Client: The target is a putative nucleotidyltransferase substrate binding domain-containing protein from Vibrio parahaemolyticus.

Target sequence: MLENNGHNEKSLNIKKSAIGLLVDIARIYALHKGGGMLSTEERFDFAYDRGLINSTSHQDLIGTYRYVTQLRYSHQLQCLQGGKPVTNAIFPEHFGSFERQHLKDAFRIIRGYQDTLKMKFGS

Starting nanobody, numbered sequentially like the target: QVQLAESGGGLVQPGGSLRLSCSASGGTDMLNSMGWYRQAPGKQRELVASINLYISNRTNYADSVKGRFTISRDNVEKRVYLEMNNLKPEDTAVYYCNARSLVGEYWGQGTQVTVSS

Predicted complex (target, then binder):
Amino acid sequence: MLENNGHNEKSLNIKKSAIGLLVDIARIYALHKGGGMLSTEERFDFAYDRGLINSTSHQDLIGTYRYVTQLRYSHQLQCLQGGKPVTNAIFPEHFGSFERQHLKDAFRIIRGYQDTLKMKFGS
Amino acid sequence: QVQLAESGGGLVQPGGSLRLSCSASGGTDMLNSMGWYRQAPGKQRELVASINLYISNRTNYADSVKGRFTISRDNVEKRVYLEMNNLKPEDTAVYYCNARSLVGEYWGQGTQVTVSS
Repeated sequence: MLENNGHNEKSLNIKKSAIGLLVDIARIYALHKGGGMLSTEERFDFAYDRGLINSTSHQDLIGTYRYVTQLRYSHQLQCLQGGKPVTNAIFPEHFGSFERQHLKDAFRIIRGYQDTLKMKFGS
Repeated sequence: QVQLAESGGGLVQPGGSLRLSCSASGGTDMLNSMGWYRQAPGKQRELVASINLYISNRTNYADSVKGRFTISRDNVEKRVYLEMNNLKPEDTAVYYCNARSLVGEYWGQGTQVTVSS
């Protein structure tokens, strides 16, 4: 979800709006393991190995997690190099049009799996 | 400093095929996407195809090349390919590799593709 930064620029909290959601998706798929011994990627691997998601879904979830994690790392490195406070707030308006499309694709994937899980496990 | 090297351009007859390759080197860890642009004489540079380096089944194509061109990538190295099939005279252009990170955009020197009868 986009947020204003007080300068009429809309920002996106990549941890809250993308990474955290993928972590939650992974935890739901791996509830049987319990305990939190698995990383997010290991949870997606577990779901695939148990037949809970197919190969395409596994590739989507792993790729999306790596993409949004890399966006966070890139942003935080930029903050450090610029001598600015380290945040999770990125600015999609600063992206070129095709990079914004890639970001939109990532959110579409996340939303699709949230909806799938609500249909299977939501009440 | 990210550097891009293209290869694979050339002269081909209409209906023919070419495969372009682009490799990225130097500080590539922060790259999120790569793609191809082209510029024909007298025209503006336009997007041809792009691919996300992490979500590899997410590609973007200009309408004029859909179904004829395919972008793909090497999972190990920051390298992308453009398979160009059923080439037409209007595909004649200098093709530029492009790479993007959150903070930067990088361009290759370009490779000439000429489709002539």

Consultant: All structures and binding effects here are predictions from modelled interfaces, not measurements.

Client: The binder's Gly104, in CDR3, has no steady target contact. What does Gly104→Asn do to predicted affinity?

Consultant: It leaves it about the same, so the starting design stays. Asparagine finds no steady partner either. Elsewhere, binder Ser50 gains a hydrogen bond to target His102, while binder Arg100 loses contact with target Phe98.

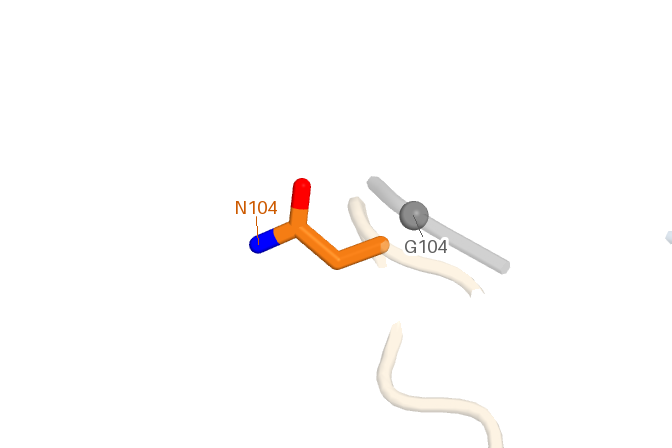
Gly104→Asn, with old in gray and new in orange; target residues, otherwise blue, are too distant to appear. The close-ups each come from a single predicted structure, whose polar contacts are dashed; the discussion ignores those that don't recur across predictions.

Client: Binder Tyr54, in CDR2, lies against target Arg66, Tyr67 and Gln70. Is Tyr54→Leu likely to harm binding?

Consultant: Yes, it is predicted to be harmful and is dropped. No reliable bound structure emerges, but leucine probably cannot replace the ring's broad surface against this helix.

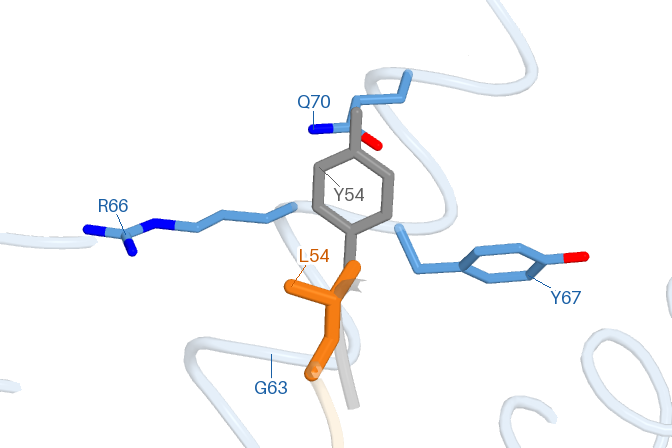
Tyr54→Leu beside target Arg66, Tyr67 and Gln70.

Client: Binder Asn57 hydrogen-bonds to target Asp60, and binder Leu102 touches target Ser74, His75 and Phe95. Is predicted binding stronger or weaker with Asn57→Gln + Leu102→Gln?

Consultant: Weaker, so neither is kept. The binder's placement is uncertain. Lengthening residue 57 could spoil its hydrogen bond, and a polar residue 102 could weaken hydrophobic packing, but their effects cannot be separated.

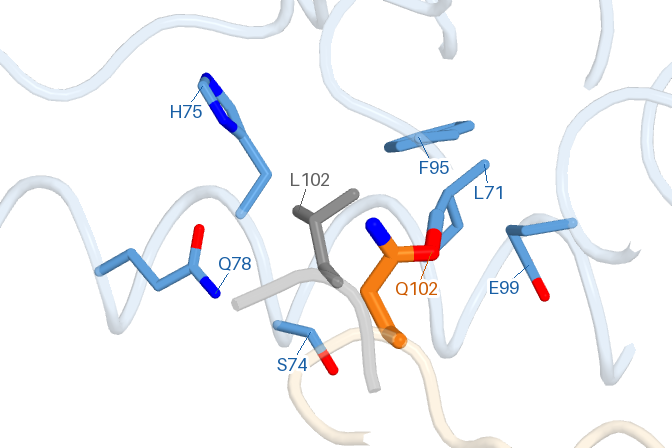
Leu102→Gln among target Ser74, His75 and Phe95.

Client: Binder Arg58, in CDR2, forms a salt bridge with target Asp60 and touches target Ile109, but sits near the target's positive Arg108. Does Arg58→Ile send predicted binding up, down or flat?

Consultant: Up, making this the best design so far. Isoleucine rests against target His102, Asp105, Ala106 and Ile109. Closer packing on that helix and relief from charge repulsion probably outweigh the lost salt bridge.

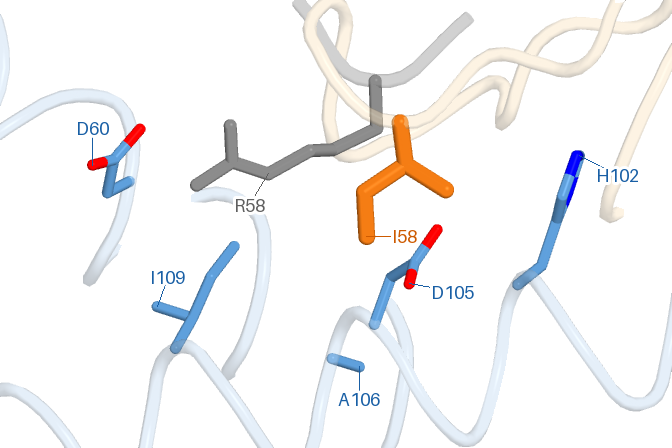
Arg58→Ile with target Asp60, His102, Asp105, Ala106 and Ile109.

Client: Binder Asp29 hydrogen-bonds through its backbone to target Gln70, and binder Asn52 touches target Tyr67 and His102. Is binding worse or better with Asp29→Ser + Asn52→His?

Consultant: Worse, by prediction, so both are dropped. Ser29 only grazes Gln70, while His52 keeps the same neighbors, and binder Ser50 loses its hydrogen bond to target His102. Either mutation could be responsible.

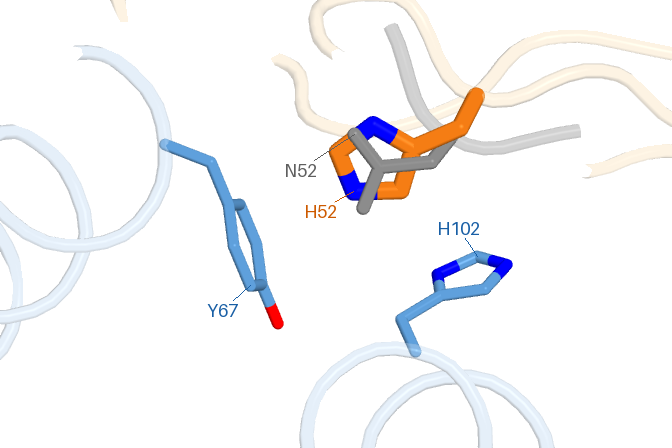
Asn52→His beside target Tyr67 and His102.

Client: Binder Asn32 touches target Tyr67, and binder Tyr54 now covers target Gly63, Arg66, Tyr67 and Gln70. Does Asn32→Ser + Tyr54→Ile strengthen binding?

Consultant: No, predicted binding gets much weaker, and the pair is discarded. There is no dependable structure to inspect. Losing the ring fits the earlier leucine result, though Ser32 may contribute.

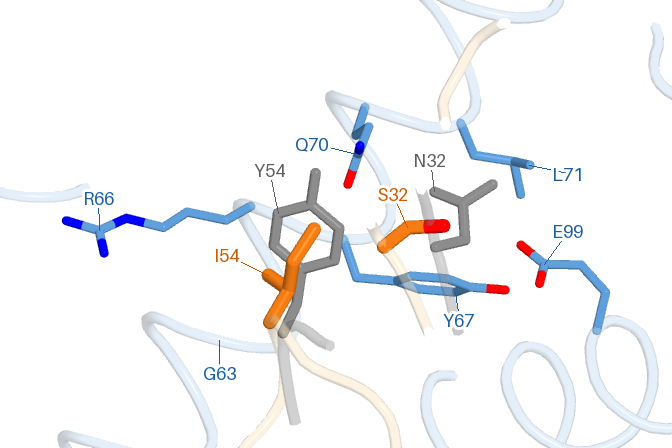
Asn32→Ser + Tyr54→Ile near target Arg66, Tyr67, Gln70 and Glu99.

Client: What does Asn52→His alone do to affinity, given the asparagine's contacts with target Tyr67 and His102?

Consultant: It sharply reduces predicted affinity and is not kept. The binder cannot be placed reliably, perhaps because a ring crowds this spot. The contacts do not explain why it fares worse alone than with Asp29→Ser.

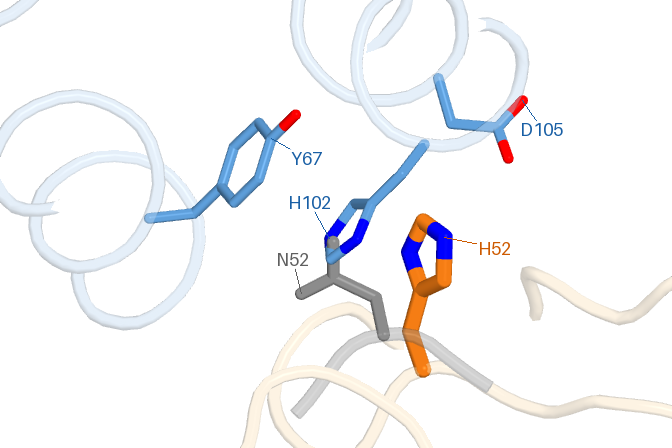
Asn52→His with target Tyr67, His102 and Asp105.

Client: Is Asn52→Phe, at that same spot by target Tyr67 and His102, likely to be harmful?

Consultant: Yes, the predicted loss is large, so Asn52 stays. No convincing complex forms in the model. Both rings faring poorly suggests that the space suits a small polar side chain.

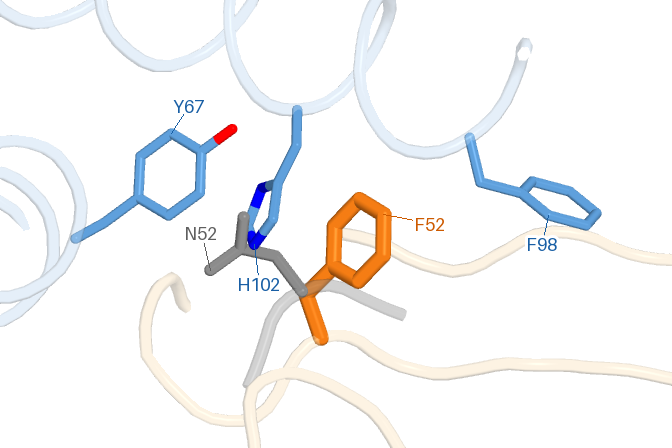
Asn52→Phe near target Tyr67, Phe98 and His102.

Client: Binder Ile58 contacts target His102, Asp105, Ala106 and Ile109. Is the Ile58→Gly candidate stronger or weaker?

Consultant: Much weaker in the prediction, so isoleucine remains. The bound arrangement is uncertain. Glycine also avoids arginine's charge, so isoleucine's advantage probably involves packing, although glycine could loosen the backbone too.

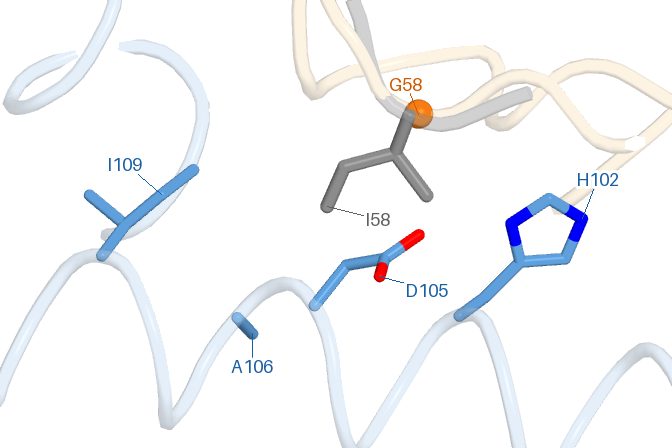
Ile58→Gly facing target His102, Asp105, Ala106 and Ile109.

Client: Binder Met34, in CDR1, has no steady target contact, and binder Arg100, in CDR3, just brushes target Glu99. Up, down or flat for Met34→Leu + Arg100→Gly?

Consultant: Predicted binding goes up, and both join the best design so far. Their own contacts are unchanged, but binder Ser50 gains packing against target Phe98. The loops may settle more comfortably, though neither mutation can be credited alone.

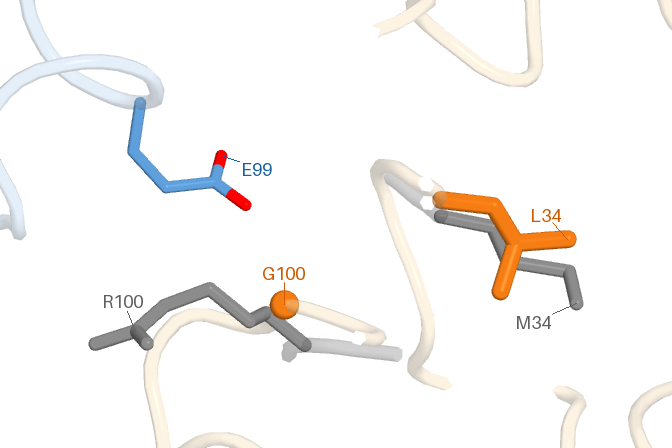
Met34→Leu + Arg100→Gly with target Glu99.

Client: Binder Ser50 touches target Phe98 and hydrogen-bonds to target His102. Is binding worse or better with Ser50→Trp?

Consultant: Worse, as modelled, so serine stays. Tryptophan touches both residues but lacks that hydrogen bond, and binder Ser33 loses its own to target Glu99. The added bulk apparently does not repay those polar contacts.

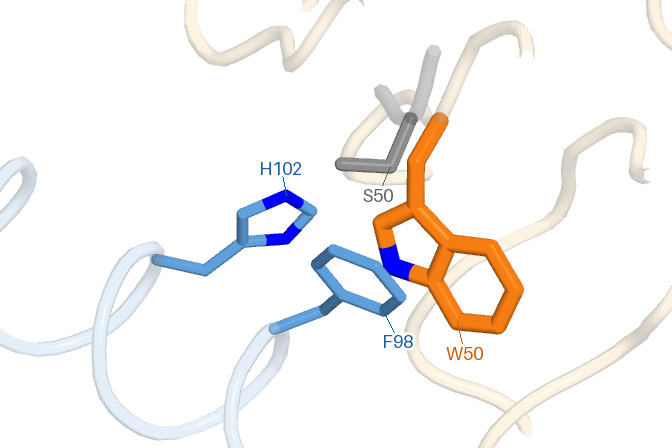
Ser50→Trp beside target Phe98 and His102.

Client: Binder Val103, in CDR3, rests against target Gln78. Does Val103→Tyr strengthen binding?

Consultant: Yes, it is predicted to, and it is carried forward. Tyrosine keeps Gln78, reaches target Phe91, His94 and Phe95, and hydrogen-bonds to target His75 and the Phe91 backbone. Filling this aromatic patch seems to outweigh hydrogen bonds lost at binder Asp29 and Ser33.

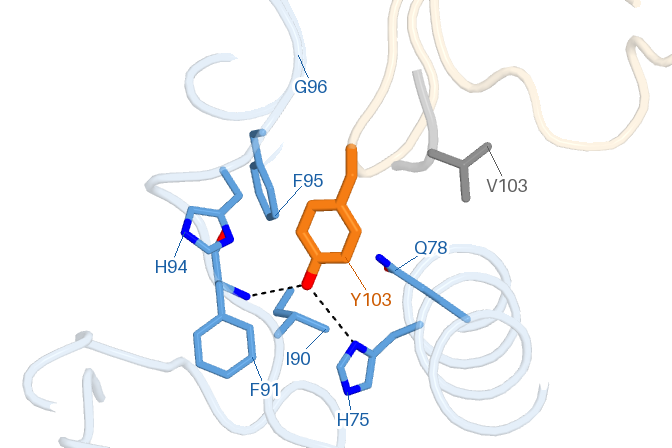
Val103→Tyr among target His75, Gln78, Phe91, His94 and Phe95.

Client: Binder Gly35 makes only glancing contact with target Phe98. What does Gly35→Glu do to affinity?

Consultant: It greatly reduces predicted affinity and is rejected. The model offers no trustworthy placement. Glutamate probably forces bulk and charge into a tight space beside that hydrophobic ring.

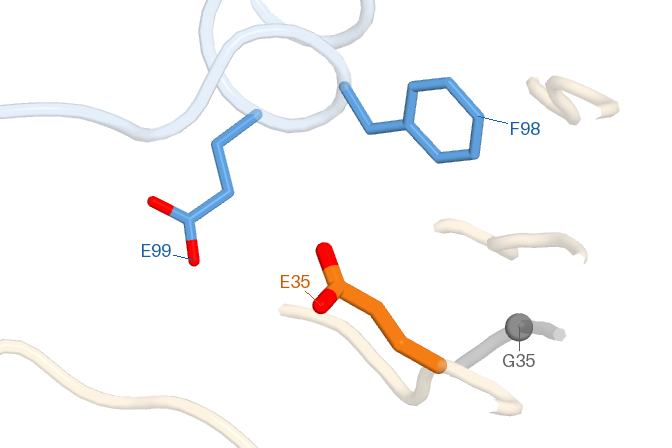
Gly35→Glu near target Phe98 and Glu99.

Client: Binder Tyr103 sits in the aromatic patch, bonded to target His75 and the backbone of target Phe91. Is Tyr103→Phe likely to be harmful?

Consultant: Yes, predicted binding falls, so tyrosine stays. Phenylalanine loses both hydrogen bonds and lies instead against target Ser74, Leu77, Gln78 and Gln81. The hydroxyl is the only chemical difference, so it probably anchors the ring.

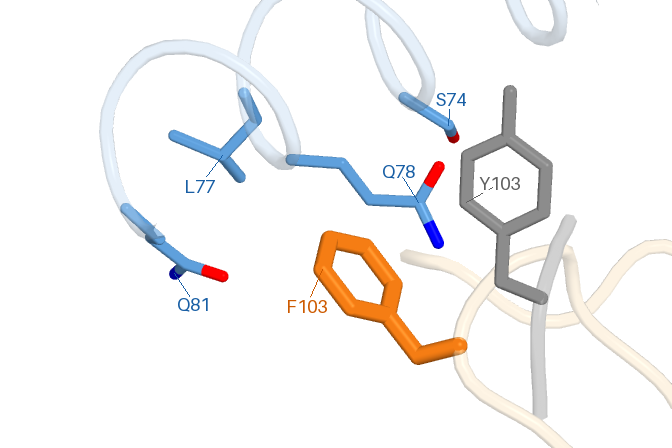
Tyr103→Phe, with the old binder overlaid on the new pose, beside target Ser74, Leu77, Gln78 and Gln81.

Client: Binder Asn52 now hydrogen-bonds to target His102 while still touching target Tyr67. Is binding worse or better with Asn52→His in this setting?

Consultant: Worse again in the prediction, and it is dropped. Histidine keeps both neighbors but loses the hydrogen bond, and binder Ile58 loses contact with target His102 and Ala106. That again suggests crowding.

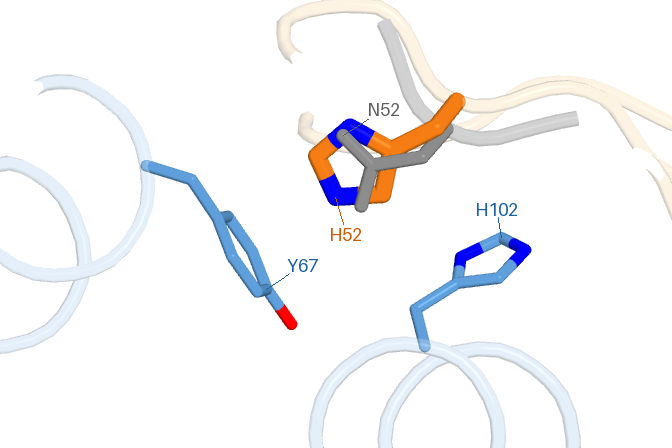
Asn52→His next to target Tyr67 and His102.

Client: Binder Gly104 now grazes target Gly96. Does Gly104→Asn strengthen binding on the best design so far?

Consultant: Yes, predicted binding strengthens, and it is kept. Asparagine only brushes target Gly96 and Ser97, but binder Leu102 gains contact with target Ile90 and a backbone hydrogen bond to target Glu99. Since this mutation was neutral earlier, the benefit probably depends on how the intervening changes position CDR3.

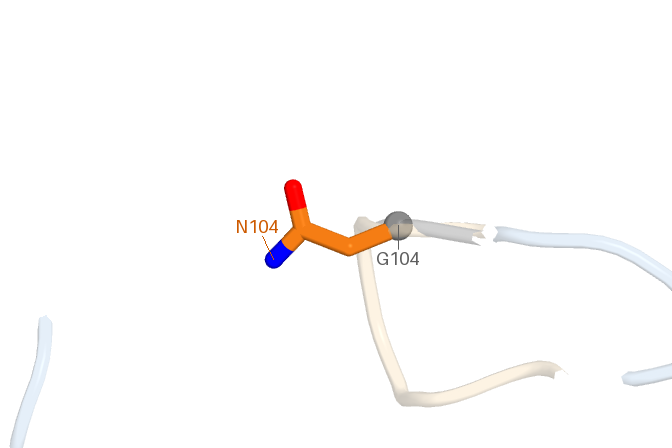
Gly104→Asn, with no target residue near enough to draw.

Client: Binder Asp29 lightly touches target Gln70, and binder Met30 lies against target Ser74. What does Asp29→Ser + Met30→Gly do: stronger or weaker?

Consultant: Neither; predicted binding is about equal, so the pair is not adopted. Both new residues merely skim Gln70, and residue 30 no longer rests on Ser74. This stretch of CDR1 seems to contribute little here.

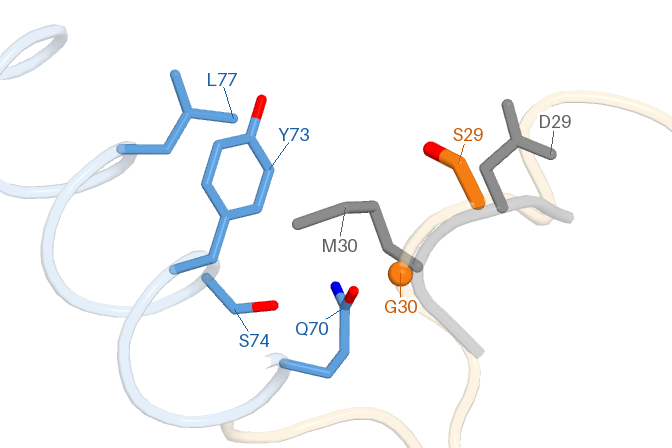
Asp29→Ser + Met30→Gly near target Gln70, Tyr73, Ser74 and Leu77.

Client: Which design is best overall?

Consultant: The one carrying Met34→Leu + Arg58→Ile + Arg100→Gly + Val103→Tyr + Gly104→Asn. It is predicted to bind far better than the start, with a confidently modelled interface.

Its sequence: QVQLAESGGGLVQPGGSLRLSCSASGGTDMLNSLGWYRQAPGKQRELVASINLYISNITNYADSVKGRFTISRDNVEKRVYLEMNNLKPEDTAVYYCNAGSLYNEYWGQGTQVTVSS

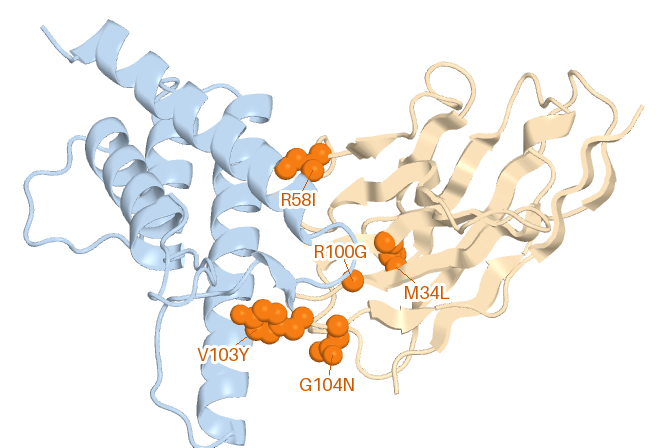
The final complex, with the target pale blue, the binder pale orange and the mutated side chains as orange spheres.

Client: What does this target want from a binder?

Consultant: The predictions favor snug packing secured by hydrogen bonds. In the binder's CDR2, that means aromatic Tyr54 against the helix bearing target Tyr67, and hydrophobic Ile58 against target Ala106 and Ile109. Small, polar Ser50 and Asn52 on the binder both hydrogen-bond to target His102.

In CDR3, they favor Leu102 against target His75 and Phe95, and Tyr103 with its hydroxyl bonded to target His75 and the backbone of target Phe91. Binder Asn104 and the Leu34 and Gly100 pair appear to help indirectly. The binder's framework residues Tyr37 and Leu47 cover target Phe98.

The predictions argue against putting rings at binder positions 50 or 52, placing glutamate at 35, replacing the ring at 54 with an aliphatic side chain, stripping the side chain from 58, or removing the hydroxyl at 103. Binder positions 29 and 30 look more forgiving.